Researcher: An isoleucine on a loop marks this site on a bacterial Trm112 family protein, amid a hydrophobic patch with a largely acidic rim.

The target is MFDYKLLDILCCPETRGRLAVADDALLSLLNKAIAAGTLKNAAGEKISEPLTEALVNEAGSRAYVVRDGIPVLLSDEAVLLPLEG

The starting minibinder is SNVIRDYKRLVRTAPVIAGMIAAGIGEIDLRLAIKFIKILINRAEELIKEYDKDKKHSKKLKKEGKKEDRITKKDLKALLKMVKKLLEALENN

In silico complex, binder last:
Amino acid sequence: MFDYKLLDILCCPETRGRLAVADDALLSLLNKAIAAGTLKNAAGEKISEPLTEALVNEAGSRAYVVRDGIPVLLSDEAVLLPLEG
Amino acid sequence: SNVIRDYKRLVRTAPVIAGMIAAGIGEIDLRLAIKFIKILINRAEELIKEYDKDKKHSKKLKKEGKKEDRITKKDLKALLKMVKKLLEALENN
């Protein structure tokens, strides 16, 4: 489980803005796209594993997956928002 | 299958996170920073064990293979060394 207190010092690797917890609506949207096989990261690679946690930058333009309690803070692995499809 | 992808991802993201923690040390609870650095270490150690487990199932790879398996494991061990140095620095402050 990712400890959200770390959001005080973690930032978006692309914009350097603050990060927040993705709400249930965004997680549901991302997981729906994963189930449909349509979710891709900024590098164009398919994201196939369901999400239980994600972070979103303050601009609402990029989401970052959390895996095993570790946020994947890499610009090329971000999900660009809003979803294109 | 996913073990190689998972640990290449960790090798890339852990230094980014560690750098943010190091830059923010004066602004956060040190116990929180130490806790999360230990999570990074534990995940790296888990991935090494999963990698070694696959290698044991594939004795034939050892005969065929060059040093690619060692190079990959080398990257994860280098990450562990780096993150453990950060942990030591945090615990000594």
């Amino acid at each position: 489980m990712f400890d959200y207190k770390l959001l005080d010092i973690l930032c978006c690797p692309e914009t350097r803005g603050r990060l927040a917890v993705a709400d249930d609506a965004l997680l549901s949207l991302l997981n729906k796209a994963i189930a449909a096989g349509t979710l891709k990261n900024a590098a164009g690679e398919k994201i196939s594993e369901p999400l239980t946690e994600a972070l979103v930058n303050e601009a609402g333009s990029r989401a970052y997956v959390v895996r095993d309690g570790i946020p994947v803070l890499l610009s090329d692995e971000a999900v660009l928002l809003p979803l294109e499809g | 299958s996913n073990v190689i992808r998972d640990y290449k991802r960790l090798v890339r993201t852990a230094p980014v996170i560690a750098g943010m923690i190091a830059a923010g040390i004066g602004e956060i609870d040190l116990r929180l920073a130490i806790k999360f650095i230990k999570i990074l270490i534990n995940r790296a150690e888990e991935l090494i064990k999963e990698y070694d487990k696959d290698k044991k199932h594939s004795k034939k790879l050892k005969k065929e293979g060059k040093k690619e398996d060692r190079i990959t494991k080398k990257d994860l061990k280098a990450l562990l060394k780096m993150v453990k140095k950060l942990l030591e620095a945090l615990e000594n402050n």

How do they meet?

Modeller: That isoleucine, target I70, touches binder L10 in helix 1 and F36, I39, L40 and R43 in helix 2. Binder arginines and a lysine pair with the surrounding acids. All structures and binding changes here are computed predictions, not observations.

Researcher: Binder G24 in helix 1 grazes target I9, and L40 rests on target I70. Should I expect G24W with L40M to boost binding?

Modeller: No, expect a decline. W24 lies against target I9 and M40 against I70, but binder I21 and I39 lose their packing and K35 its salt bridge. The bulky tryptophan may shift the binder, though this mutant cannot separate the mutations.

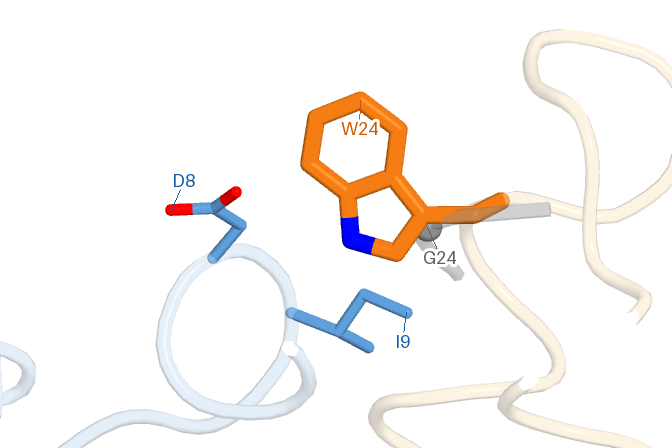
G24W beside target D8 and I9, with the old residue gray, the new one orange and target residues blue. Only one of the repeated predictions is pictured each time, with dashes for its possible hydrogen bonds; the text follows the consensus of the predictions, so the two can differ.

Researcher: T13 in helix 1 hydrogen-bonds to the backbone of target P71 and L73 and touches L74. What does T13D do to engagement?

Modeller: It probably weakens it greatly, and no reliable bound arrangement emerges. Burying a negative charge beside backbone and hydrophobic side chains is likely costly.

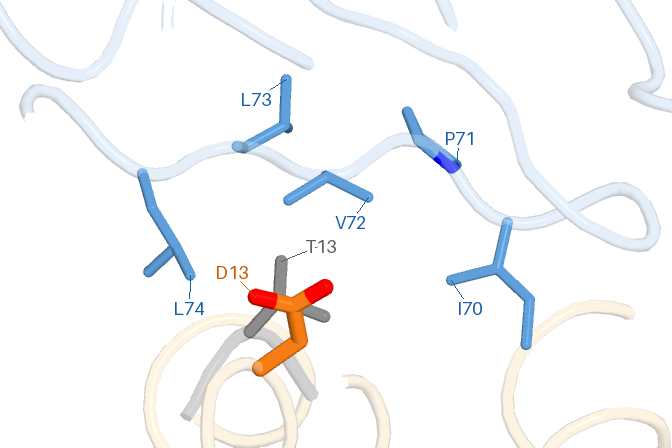
T13D overlaid on the earlier pose, with target I70 through L74.

Researcher: In helix 1, R5 has no stable target contact and V16 brushes target L73 and L74. Is binding worse or better with R5E and V16A?

Modeller: Far worse, by prediction, with no dependable pose. Reversing a charge could disfavor this acidic target, but the contacts don't establish a cause.

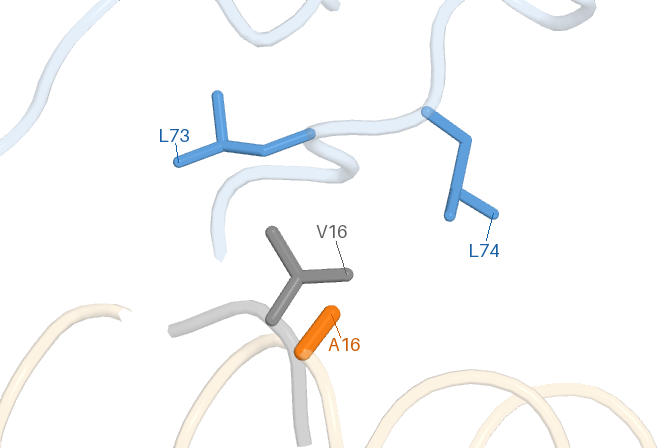
V16A overlaid on the earlier pose, near target L73 and L74.

Researcher: K35 in helix 2 forms a salt bridge with target D3. Is binding increased, decreased or unchanged by K35Q?

Modeller: Decreased, in the model. Neutral glutamine finds no lasting partner, suggesting that the charge pair matters. The starting sequence remains the best design so far.

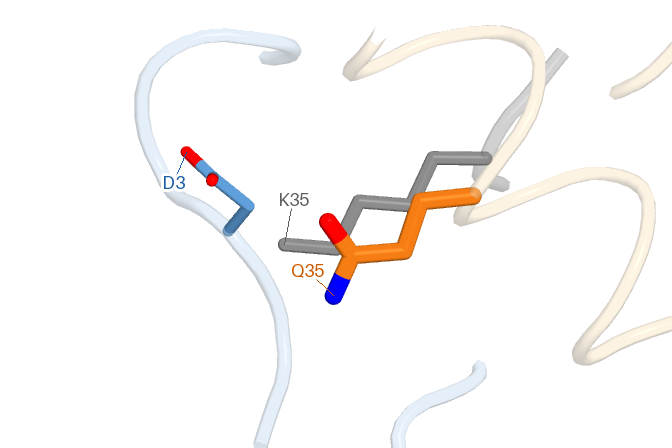
K35Q beside target D3.

Researcher: F36 in helix 2 sits against target F2, L6, I70 and P71. Should I expect a boost from F36M?

Modeller: Yes, a large boost is likely, and F36M is carried forward. M36 touches just target L6. Binder M20 gains target P13, while binder R9 leans on target R67 and swaps its salt bridge from E77 to E49. Binder T13 loses both hydrogen bonds to the target backbone. Flexible methionine may let the helices settle in a way the rigid ring prevents.

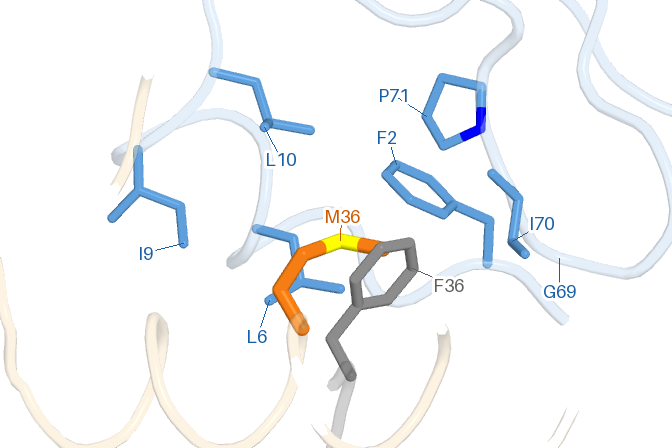
F36M among target F2, L6, I9, L10, I70 and P71.

Researcher: L32 in helix 2 now touches target K5, L6 and I9, while D69 in helix 3 has no regular target partner. What follows from L32K with D69L?

Modeller: Probably stronger engagement, so both join F36M in the best design so far. K32 keeps those contacts, adding a salt bridge to target D8 and a hydrogen bond to the K5 backbone. Binder I17 gains target L10 and binder M36 gains target F2 and I9, though some packing elsewhere goes. Lysine's greasy stem and charged tip plausibly suit this edge of the patch. L69 stays off the interface, but its contribution cannot be excluded.

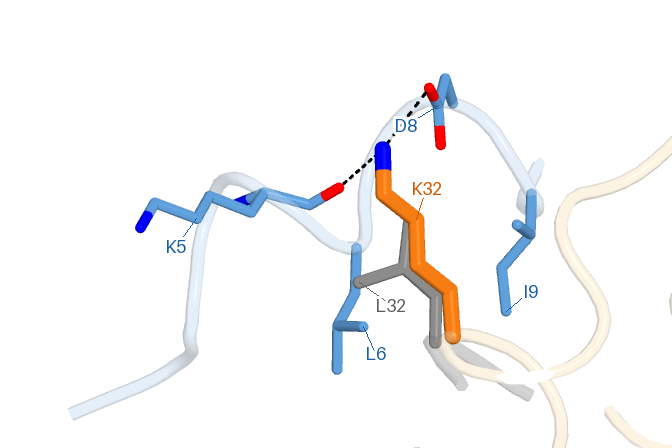
L32K with target K5, L6, D8 and I9.

Researcher: L86 in helix 3 lies away from the target. Is binding worse or better with L86R?

Modeller: Neither; predicted binding is about the same. The arginine is presumably too distant to reach the target's acids.

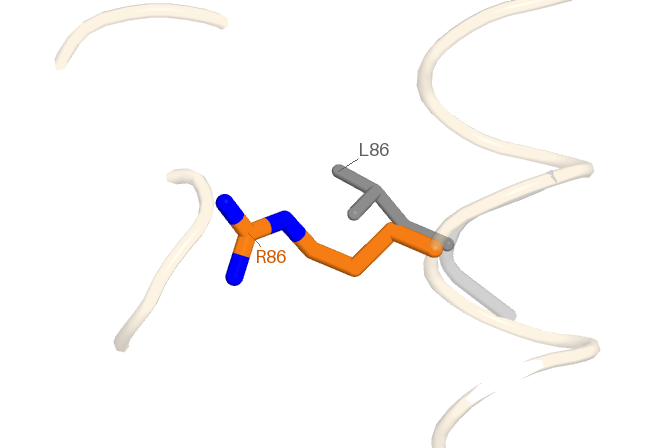
L86R, with no target residue close enough to draw.

Researcher: A22 in helix 1 also lacks a target partner. How would you classify A22G?

Modeller: Essentially unchanged in predicted binding. Glycine adds no contact, and the helix seems to tolerate it.

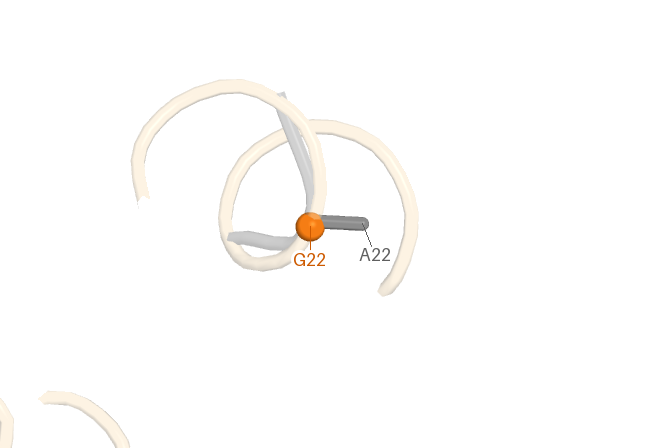
A22G, with no target residue in range.

Researcher: Binder V16 now skims target P13, L73 and L74. Should I expect V16A alone to boost binding?

Modeller: No, expect no real change. Alanine still brushes target L73 and L74, and binder R5 picks up target E49. This points to R5E in the earlier pair, although the surrounding design differs.

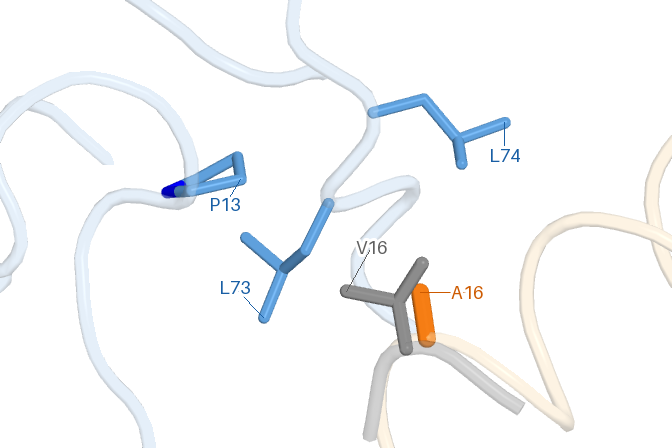
V16A near target P13, L73 and L74.

Researcher: In the best design so far, neither G24 nor helix 2's R31 keeps hold of the target. What is the consequence of G24R with R31E?

Modeller: Probably weaker engagement, even though R24 hydrogen-bonds to the backbone of target D8 and I9 and rests against I9. Those contacts don't explain the decline; the charge reversal at binder position 31 might.

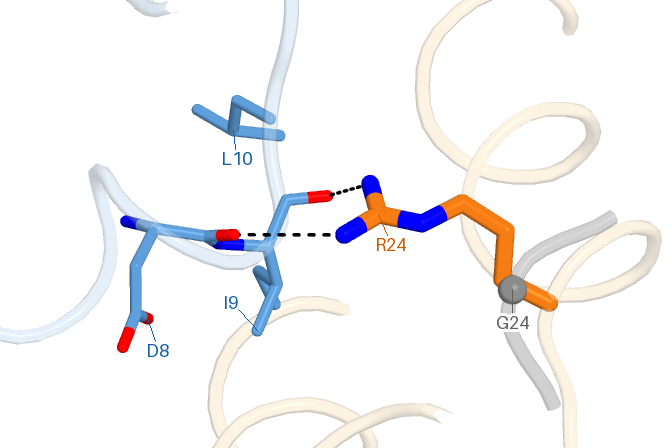
G24R beside target D8, I9 and L10.

Researcher: P15 in helix 1 and E64 in helix 3 make no lasting target contacts. Is binding worse or better with P15G and E64Q?

Modeller: Much worse is the prediction, with no well-defined complex. Trading rigid proline for glycine may alter the shape of helix 1, but neither mutation is isolated.

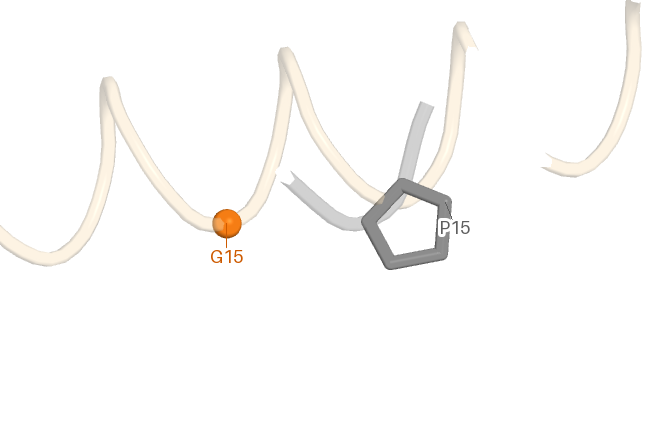
P15G overlaid on the earlier pose, with no target residue nearby.

Researcher: Binder L10 only just reaches target I70, and E45 in helix 2 is off the interface. How would you classify L10F with E45K?

Modeller: Roughly unchanged in computed binding. F10 settles onto target I70, binder T13 touches target V72, and K45 finds no target partner. Extra contact apparently need not bring a gain.

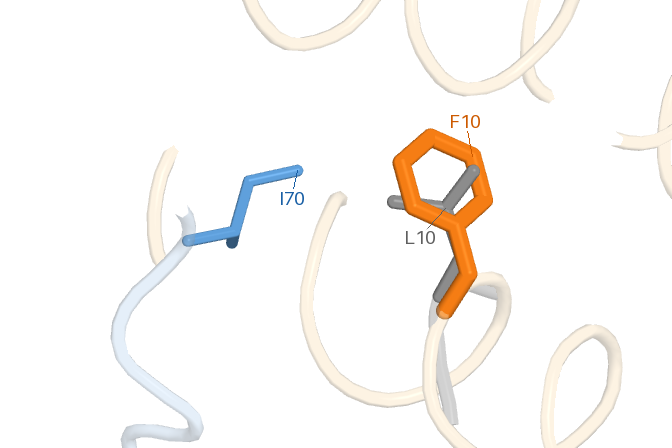
L10F beside target I70.

Researcher: Binder G24 still has no firm contact. Should I expect a boost from G24R alone?

Modeller: No, expect about the same binding. R24 again hydrogen-bonds to the backbone of target D8 and I9, perhaps only repaying the cost of displacing water. That implicates R31E, alone or in combination, in the earlier decline.

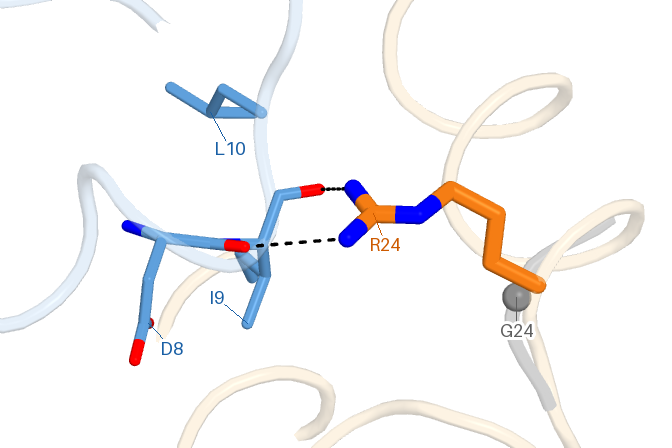
G24R with target D8, I9 and L10.

Researcher: I17 in helix 1 nestles against target L10. What do you predict for I17K?

Modeller: Probably far weaker engagement, with no trustworthy pose. Unlike binder K32 at the rim, this lysine would likely bury its charge among hydrophobic residues with no acid to pair with.

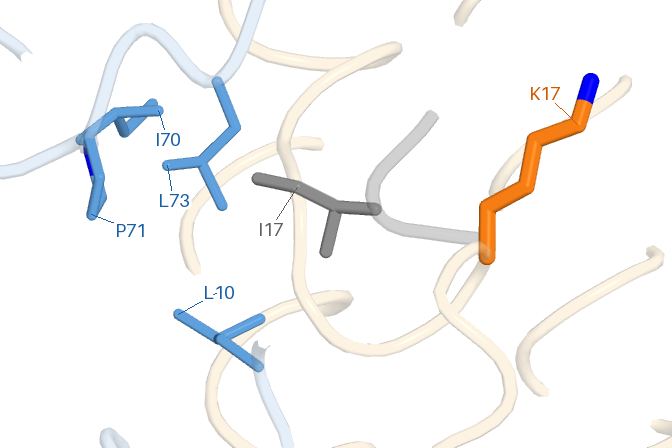
I17K overlaid on the earlier pose, among target L10, I70, P71 and L73.

Researcher: L79 in helix 3 sits outside the interface. Is binding worse or better with L79F?

Modeller: Neither, as modelled. Phenylalanine stays clear of the target too, and the fold seems to accommodate it.

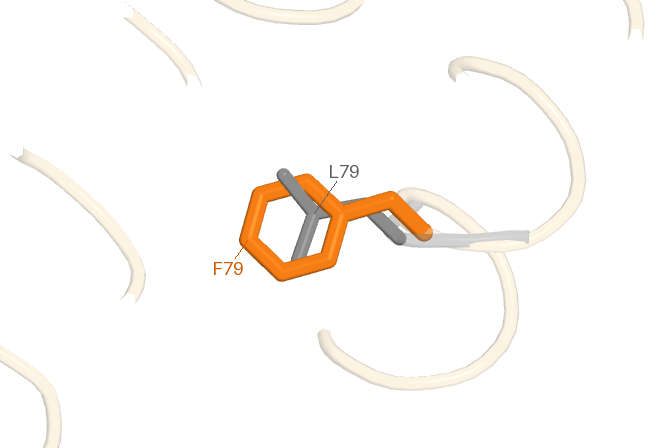
L79F, with no target residue near enough to show.

Researcher: R12 in helix 1 lies on target L74 and forms salt bridges with D76 and E77. Binder I39 touches target I70. Is binding increased, decreased or unchanged by R12G with I39W?

Modeller: Sharply decreased, in the prediction, leaving no convincing pose. Glycine cannot make those salt bridges, and tryptophan may crowd the target's I70 loop. Either or both could be responsible.

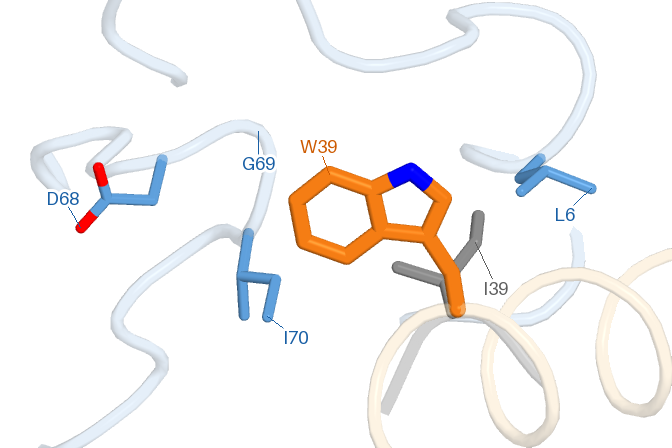
I39W overlaid on the earlier pose, near target L6, D68, G69 and I70.

Researcher: Binder L40 rests on target I70. Should I expect L40M alone to boost binding?

Modeller: No, expect little change. Methionine only grazes target I70, so close packing here seems dispensable. This casts suspicion on G24W in the first mutant, though that pair sits in the starting design.

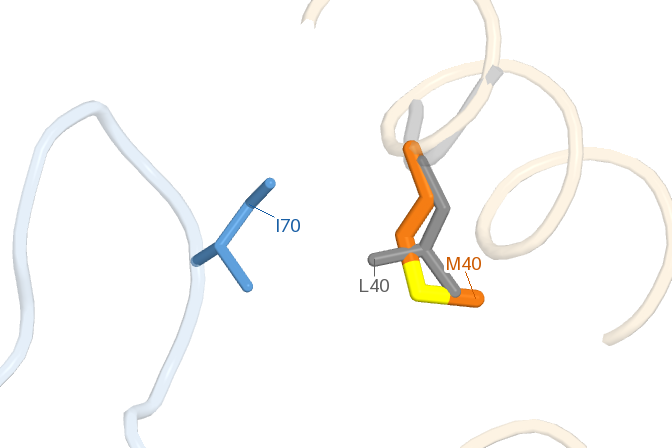
L40M beside target I70.

Researcher: Which design is best overall?

Modeller: The one carrying F36M, L32K and D69L, predicted to bind far better than the start, with a confidently modelled interface.

Its sequence is SNVIRDYKRLVRTAPVIAGMIAAGIGEIDLRKAIKMIKILINRAEELIKEYDKDKKHSKKLKKEGKKELRITKKDLKALLKMVKKLLEALENN

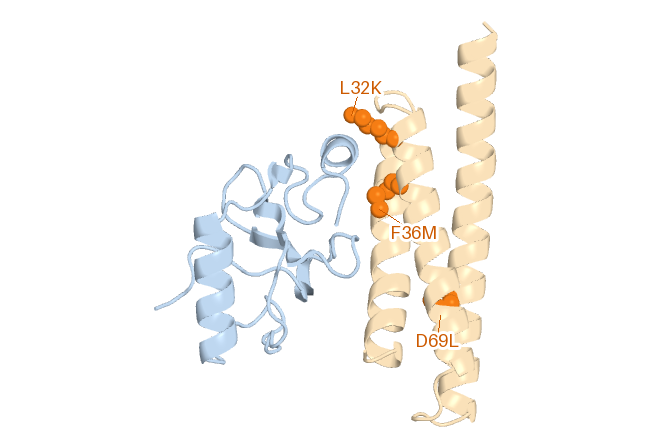
The final complex, with the target pale blue, the binder pale orange and the side chains from L32K, F36M and D69L as orange spheres.

Researcher: What does this target want from a binder?

Modeller: The predictions favor a hydrophobic center with positive charges around it. Binder I17 and M20 cover target L10, binder I21 and I28 meet target I9, and binder I39 and L40 meet target I70. At binder position 36, facing target F2, L6 and I9, flexible methionine is strongly preferred to phenylalanine. Around the rim, the favored design pairs binder R12 with target D76 and E77, and binder K32, K35 and R43 with target D8, D3 and D68 respectively.

They argue against aspartate at binder position 13, lysine at 17 and losing the charge at 35. Less certainly, because the evidence comes from paired mutations, they discourage acids at 5 and 31, glycine at 12 and 15, and tryptophan at 24 and 39.